Designing a minibinder for a bacterial NAD(P)H-dependent oxidoreductase

The target, a bacterial NAD(P)H-dependent oxidoreductase: MKIIAFAGSLRSGSFNKSLLKAAIEEASDSLEIEIFDLDGIPLFNADIETEGDPKRVSEFKDAIRSADGILIASPEYNHGMTGVTKNAIDWASRPGNDMPIGGKPVGILGASPGITGTARSQDQLRQSLKSVGAHCMPKPELLLFRAHEKFDNQGNLTDDSTRRFLGKYLKAFEEWIKPFT

The starting minibinder: RERFSELSDEEILRLFYRFVEKNPDRFEDALENGDDSDDEVFDEIMREFQWEYQNDDDFEDDLFR

The site spans target helices and loops, mixing hydrophobic residues such as I115, L143, F145 and F165 with charged ones such as D123, E141, R146 and D159. The binder has 65 residues, so every residue numbered above 100 is the target's. All structures and binding effects here come from a computational model, not from measurement. Each design modifies the best one so far, called the working design. Initially that is the starting sequence, which the model cannot place reliably on the target.

1. What does D39K, a charge reversal in binder helix 3, do? Result: the design ranks lower. Neither version settles into a dependable position on the target, so contacts cannot explain the difference. D39 stays.

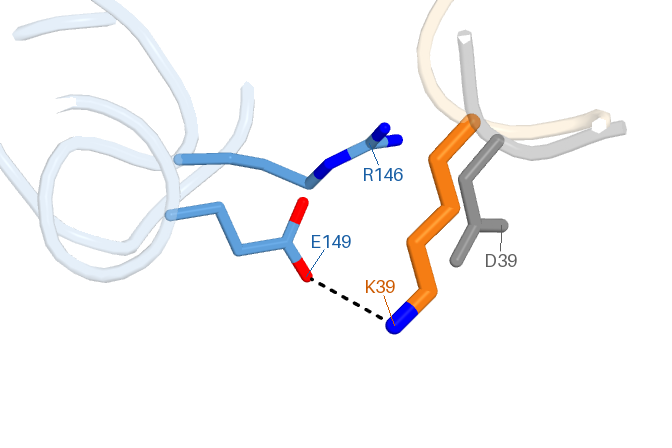
D39K with target R146 and E149, showing the old side chain in gray, the new one in orange and target residues in blue. The close-ups each come from a single predicted structure, whose polar contacts are dashed; the text goes by what most predictions agree on, which may be fewer bonds.

2. How does Q54V, further along helix 3, fare? Result: predicted binding is improved. The model now places the binder with confidence, with V54 resting against target E141. A compact, nonpolar valine may fit this spot better than a longer, polar glutamine. Q54V enters the working design.

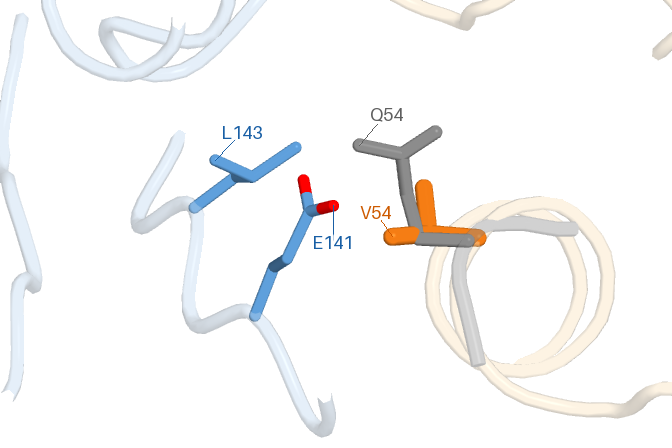
Q54V with target E141 and L143.

3. What happens with D39S+F42I+W51D, all in helix 3? Result: predicted affinity is far lower. The working design has a salt bridge from D39 to target R146, F42 against I115, and W51 against P140, F165 and K168. The variant has no reliable placement. Trading a broad tryptophan ring for a small acid is a plausible cause, but the three changes cannot be separated. None is kept.

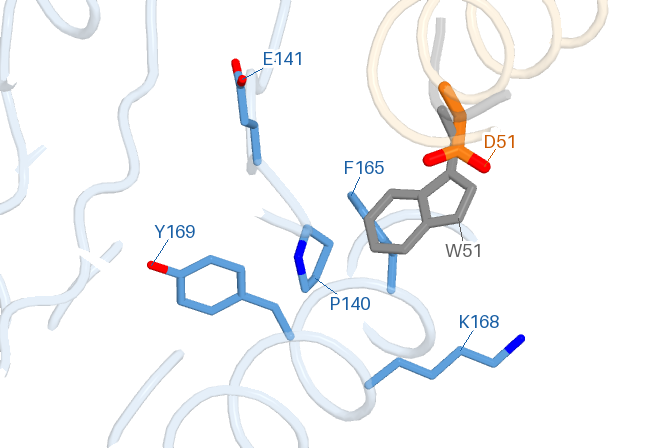
W51D with target P140, E141, F165, K168 and Y169.

4. What about R3P, in the binder's opening loop? Result: predicted binding is reduced. R3 forms salt bridges with target D123 and E141, despite the nearby positive charge of R126. Proline makes no lasting contact, and losing both charge pairs probably explains the drop. R3 stays.

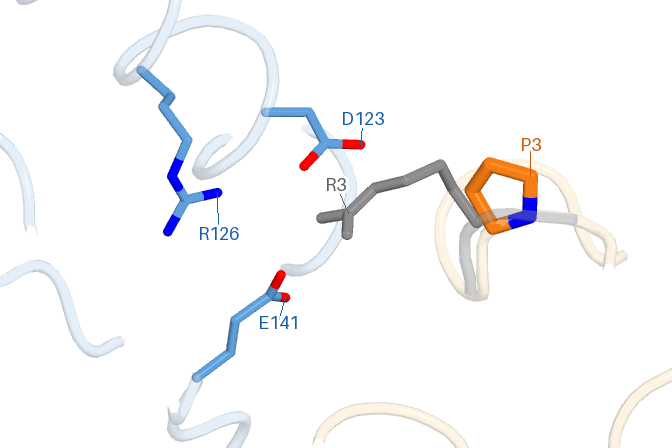
R3P with target D123, R126 and E141.

5. How does helix 3 respond to F42E? Result: the design is less likely to bind, by the model. F42 lies against target I115, whereas glutamate finds no stable partner. Nearby, binder D39 loses its salt bridge to R146, and binder D43 stops packing against R146 and sits near the acidic E149 and D159. Another negative charge may unsettle this already acidic stretch. F42 stays.

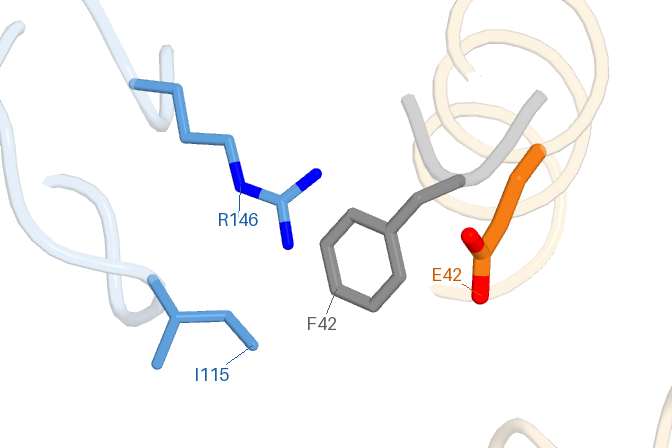
F42E with target I115 and R146.

6. What does L7F do in the opening loop? Result: it ranks lower. Both residues make a backbone hydrogen bond to target R120, so the direct contact offers no explanation. Binder F42 loses touch with I115 and binder D43 approaches the like-charged E149, suggesting that the larger ring shifts the fit indirectly. L7 stays.

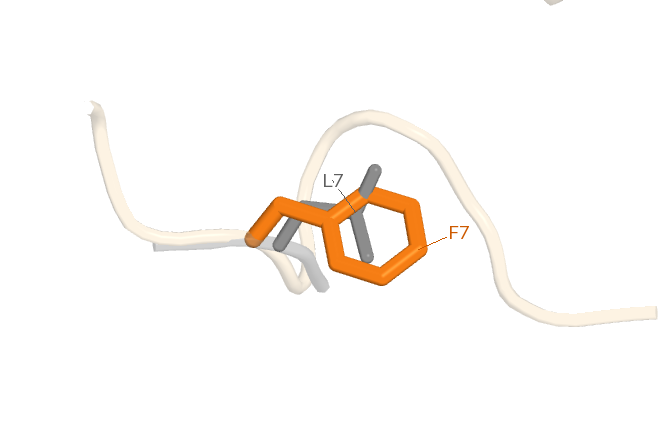
L7F, with no target residue near enough to draw.

7. What follows from D43Y in helix 3? Result: predicted binding is sharply reduced. D43 nestles against target F145 and R146 and forms a salt bridge with the arginine. With tyrosine, the binder's position becomes uncertain. The ring may be too bulky for a spot suited to a short polar side chain. D43 stays.

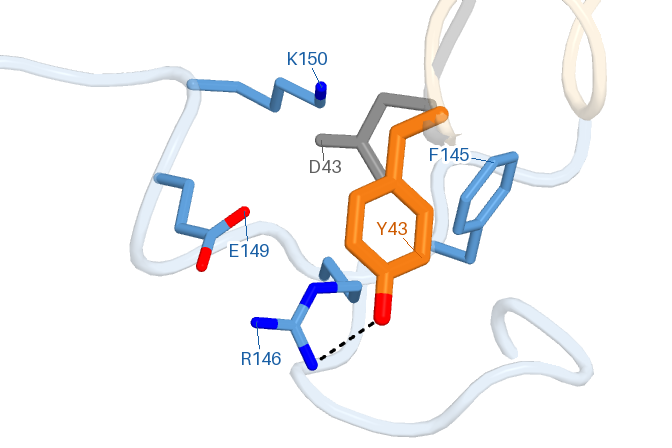
D43Y with target F145, R146, E149 and K150.

8. How does R3N+W51V+N55F compare? Result: it ranks far lower. The model can no longer settle on a complex. The changes remove the charge behind R3's salt bridges, shrink the side chain covering target P140, F165 and K168, and replace helix 3's N55, which touches P140 and hydrogen bonds to the E141 backbone. Any of these could matter, and all are dropped.

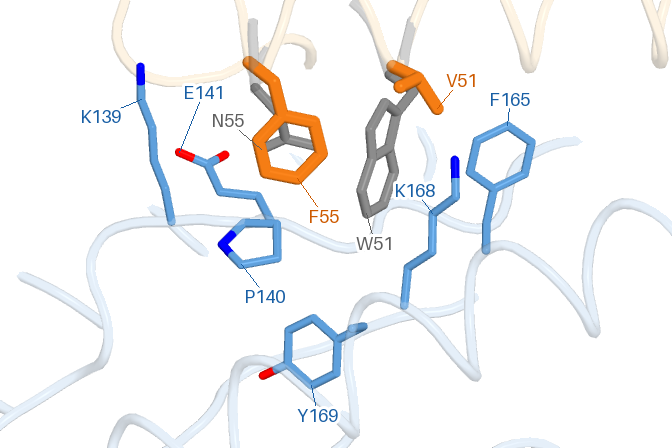
N55F and W51V laid onto the earlier design's pose, with target K139, P140, E141, F165, K168 and Y169.

9. What is the effect of L7E+R47K+W51V? Result: predicted affinity is much lower. In the working design, L7 bonds through its backbone to target R120. R47, in helix 3, lies against F145, S161 and F165, hydrogen bonds to S161 and pairs with D159. The variant has no trustworthy placement. It shares the loss of W51 with designs 3 and 8, which points to that ring without isolating its role. The working design stands.

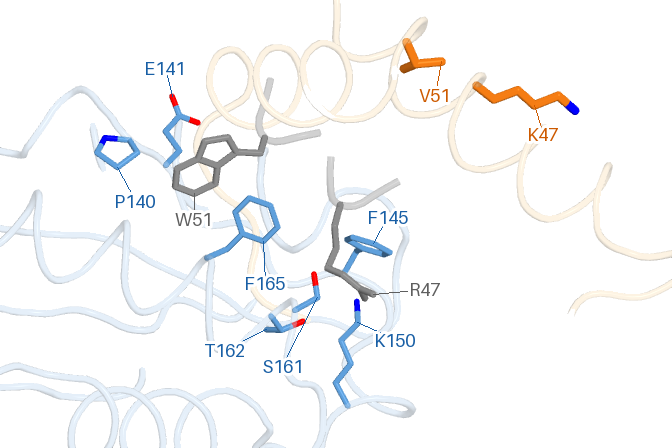
R47K and W51V laid onto the earlier design's pose, with target P140, E141, F145, K150, S161, T162 and F165.

10. What does M46D do in the middle of helix 3? Result: the design is far less likely to bind, by the model. M46 contacts the hydrophobic target residues I115 and F145, and with aspartate no clear binding arrangement emerges. Burying a charge against those side chains is probably costly. M46 stays.

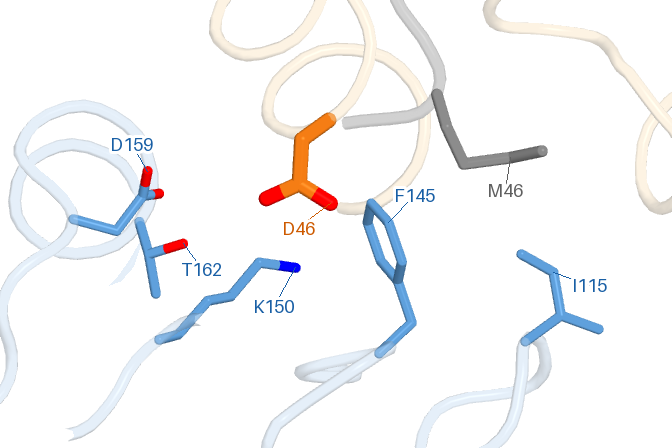
M46D laid onto the earlier design's pose, with target I115, F145, K150, D159 and T162.

11. How does F42D fare? Result: predicted binding is reduced. As with glutamate, the contact with target I115 disappears, binder D39 loses its salt bridge to R146, and binder D43 ends up near E149. An acid of either length seems a poor match here, and F42 remains.

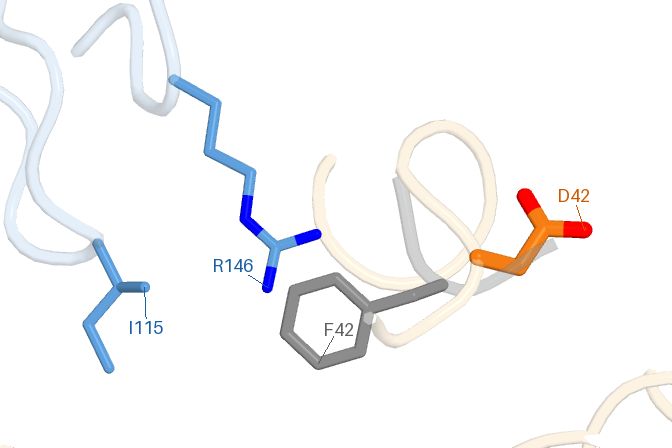
F42D with target I115 and R146.

12. What happens with F4Y+E44D+R47F? Result: predicted affinity is far higher. In the opening loop, Y4 touches target T116 and L143 just as F4 does. In helix 3, E44 has no consistent contact, while D44 hydrogen bonds to S161, though close to the like-charged D159. F47 gives up arginine's salt bridge to D159 and hydrogen bond to S161, but removes a positive charge beside K150. It also adds L144 and T162 to the existing packing against F145, S161 and F165. Elsewhere, binder W51 gains Y169 and V54 gains L143, while F42 and M46 lose I115. An aromatic ring at 47 plausibly suits this largely hydrophobic patch, but the credit belongs to the set. All three changes are carried forward.

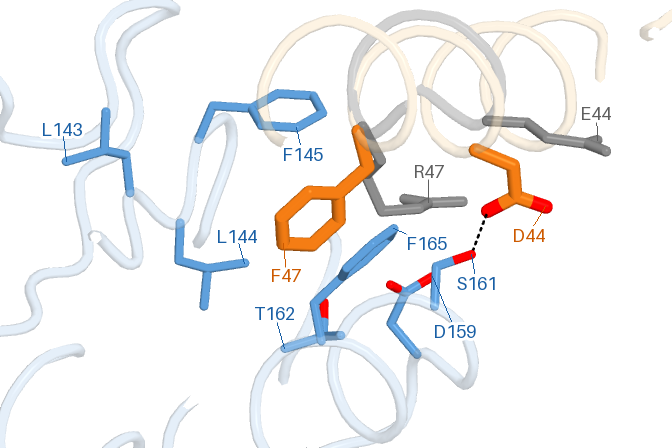
R47F and E44D with target L143, L144, F145, D159, S161, T162 and F165.

13. What about D36K, in the loop before helix 3? Result: the design ranks higher. Neither residue holds a contact with the target, although I12 in binder helix 1 now reaches target T116. The contacts leave the gain largely unexplained, but lysine might ease repulsion within this acidic part of the binder. D36K joins the working design.

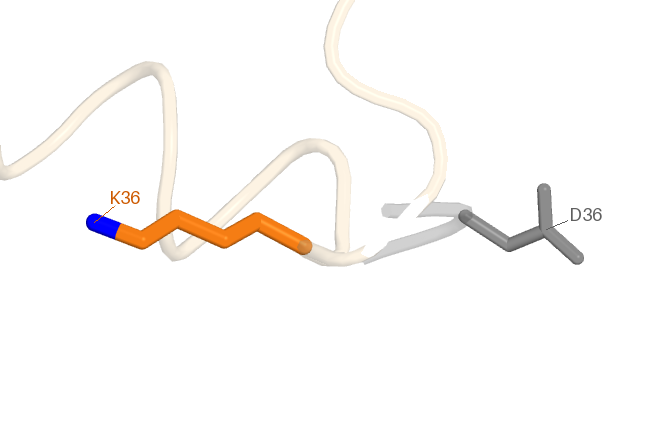
D36K, with the old binder laid onto the new pose and no target residue near enough to draw.

14. What does another charge reversal, E2K, do? Result: predicted binding is essentially unchanged. This loop position has no regular target partner with either charge. Binder I12 loses its contact with T116, suggesting that this contact alone counts for little. E2 stays.

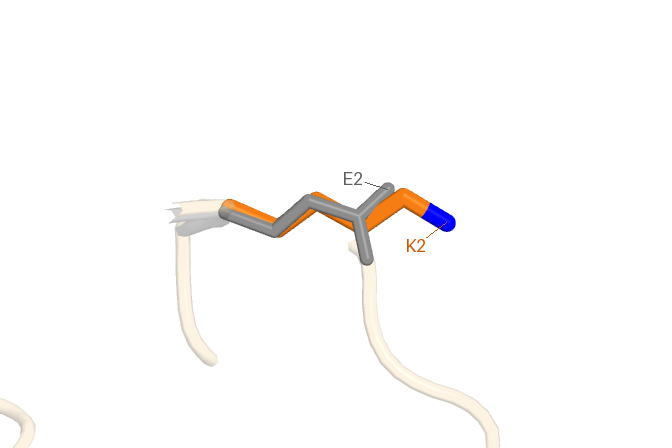
E2K, with no target residue close enough to show.

15. How does D43N compare? Result: it ranks about the same. D43 now lies against target F145, R146 and K150, with salt bridges to the last two. Asparagine still touches F145 and K150 and hydrogen bonds to R146 and E149. Meanwhile, binder F42 gains contact with R146, and binder D39 nears the like-charged E149. The new bonds may offset the lost charge pairs. D43 is retained.

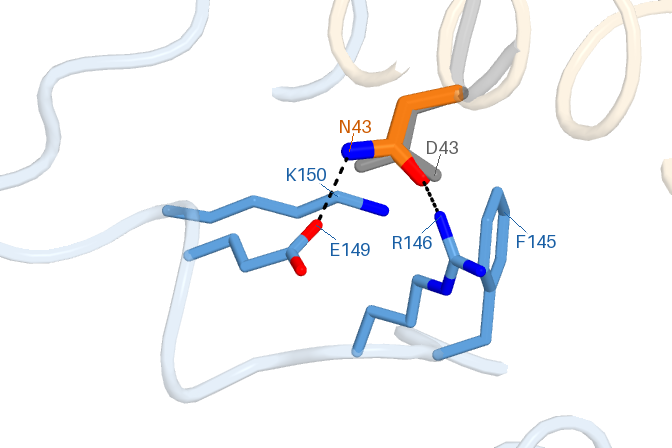
D43N with target F145, R146, E149 and K150.

The best overall is design 13, which carries F4Y+D36K+E44D+R47F+Q54V and ranks far higher than the start, with a confidently predicted interface.

Its sequence: RERYSELSDEEILRLFYRFVEKNPDRFEDALENGDKSDDEVFDDIMFEFQWEYVNDDDFEDDLFR

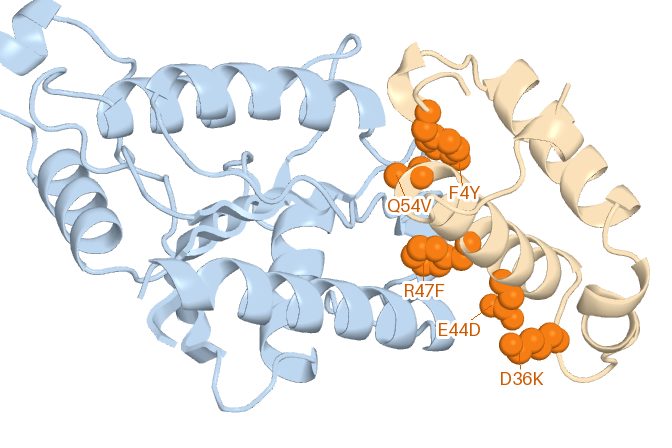
The whole final complex, with the target in pale blue, the binder in pale orange and side chains that differ from the start as orange spheres.

For this target, the predictions favor a helix that presents a hydrophobic face to the loop running from P140 to F145 and the helix bearing F165. In the binder, that means nonpolar M46 against F145, aromatic F47 against F145 and F165, a large ring at W51 against P140, F165, K168 and Y169, and compact V54 against E141 and L143. The evidence for positions 47 and 51 comes only from combined changes.

Polar contacts surround that face. The model favors a positive side chain at binder position 3 for target D123 and E141, and a short polar one at 43, either aspartate or asparagine, beside R146 and K150. Binder S5, L7, D44, Q50 and N55 add hydrogen bonds, Y4 and I12 add packing, and E48 and D57 pair with target R164 and K139, respectively.

The predictions argue against acids at binder positions 42 and 46, tyrosine at 43, proline at 3, phenylalanine at 7, and combinations that replace W51 with a small residue.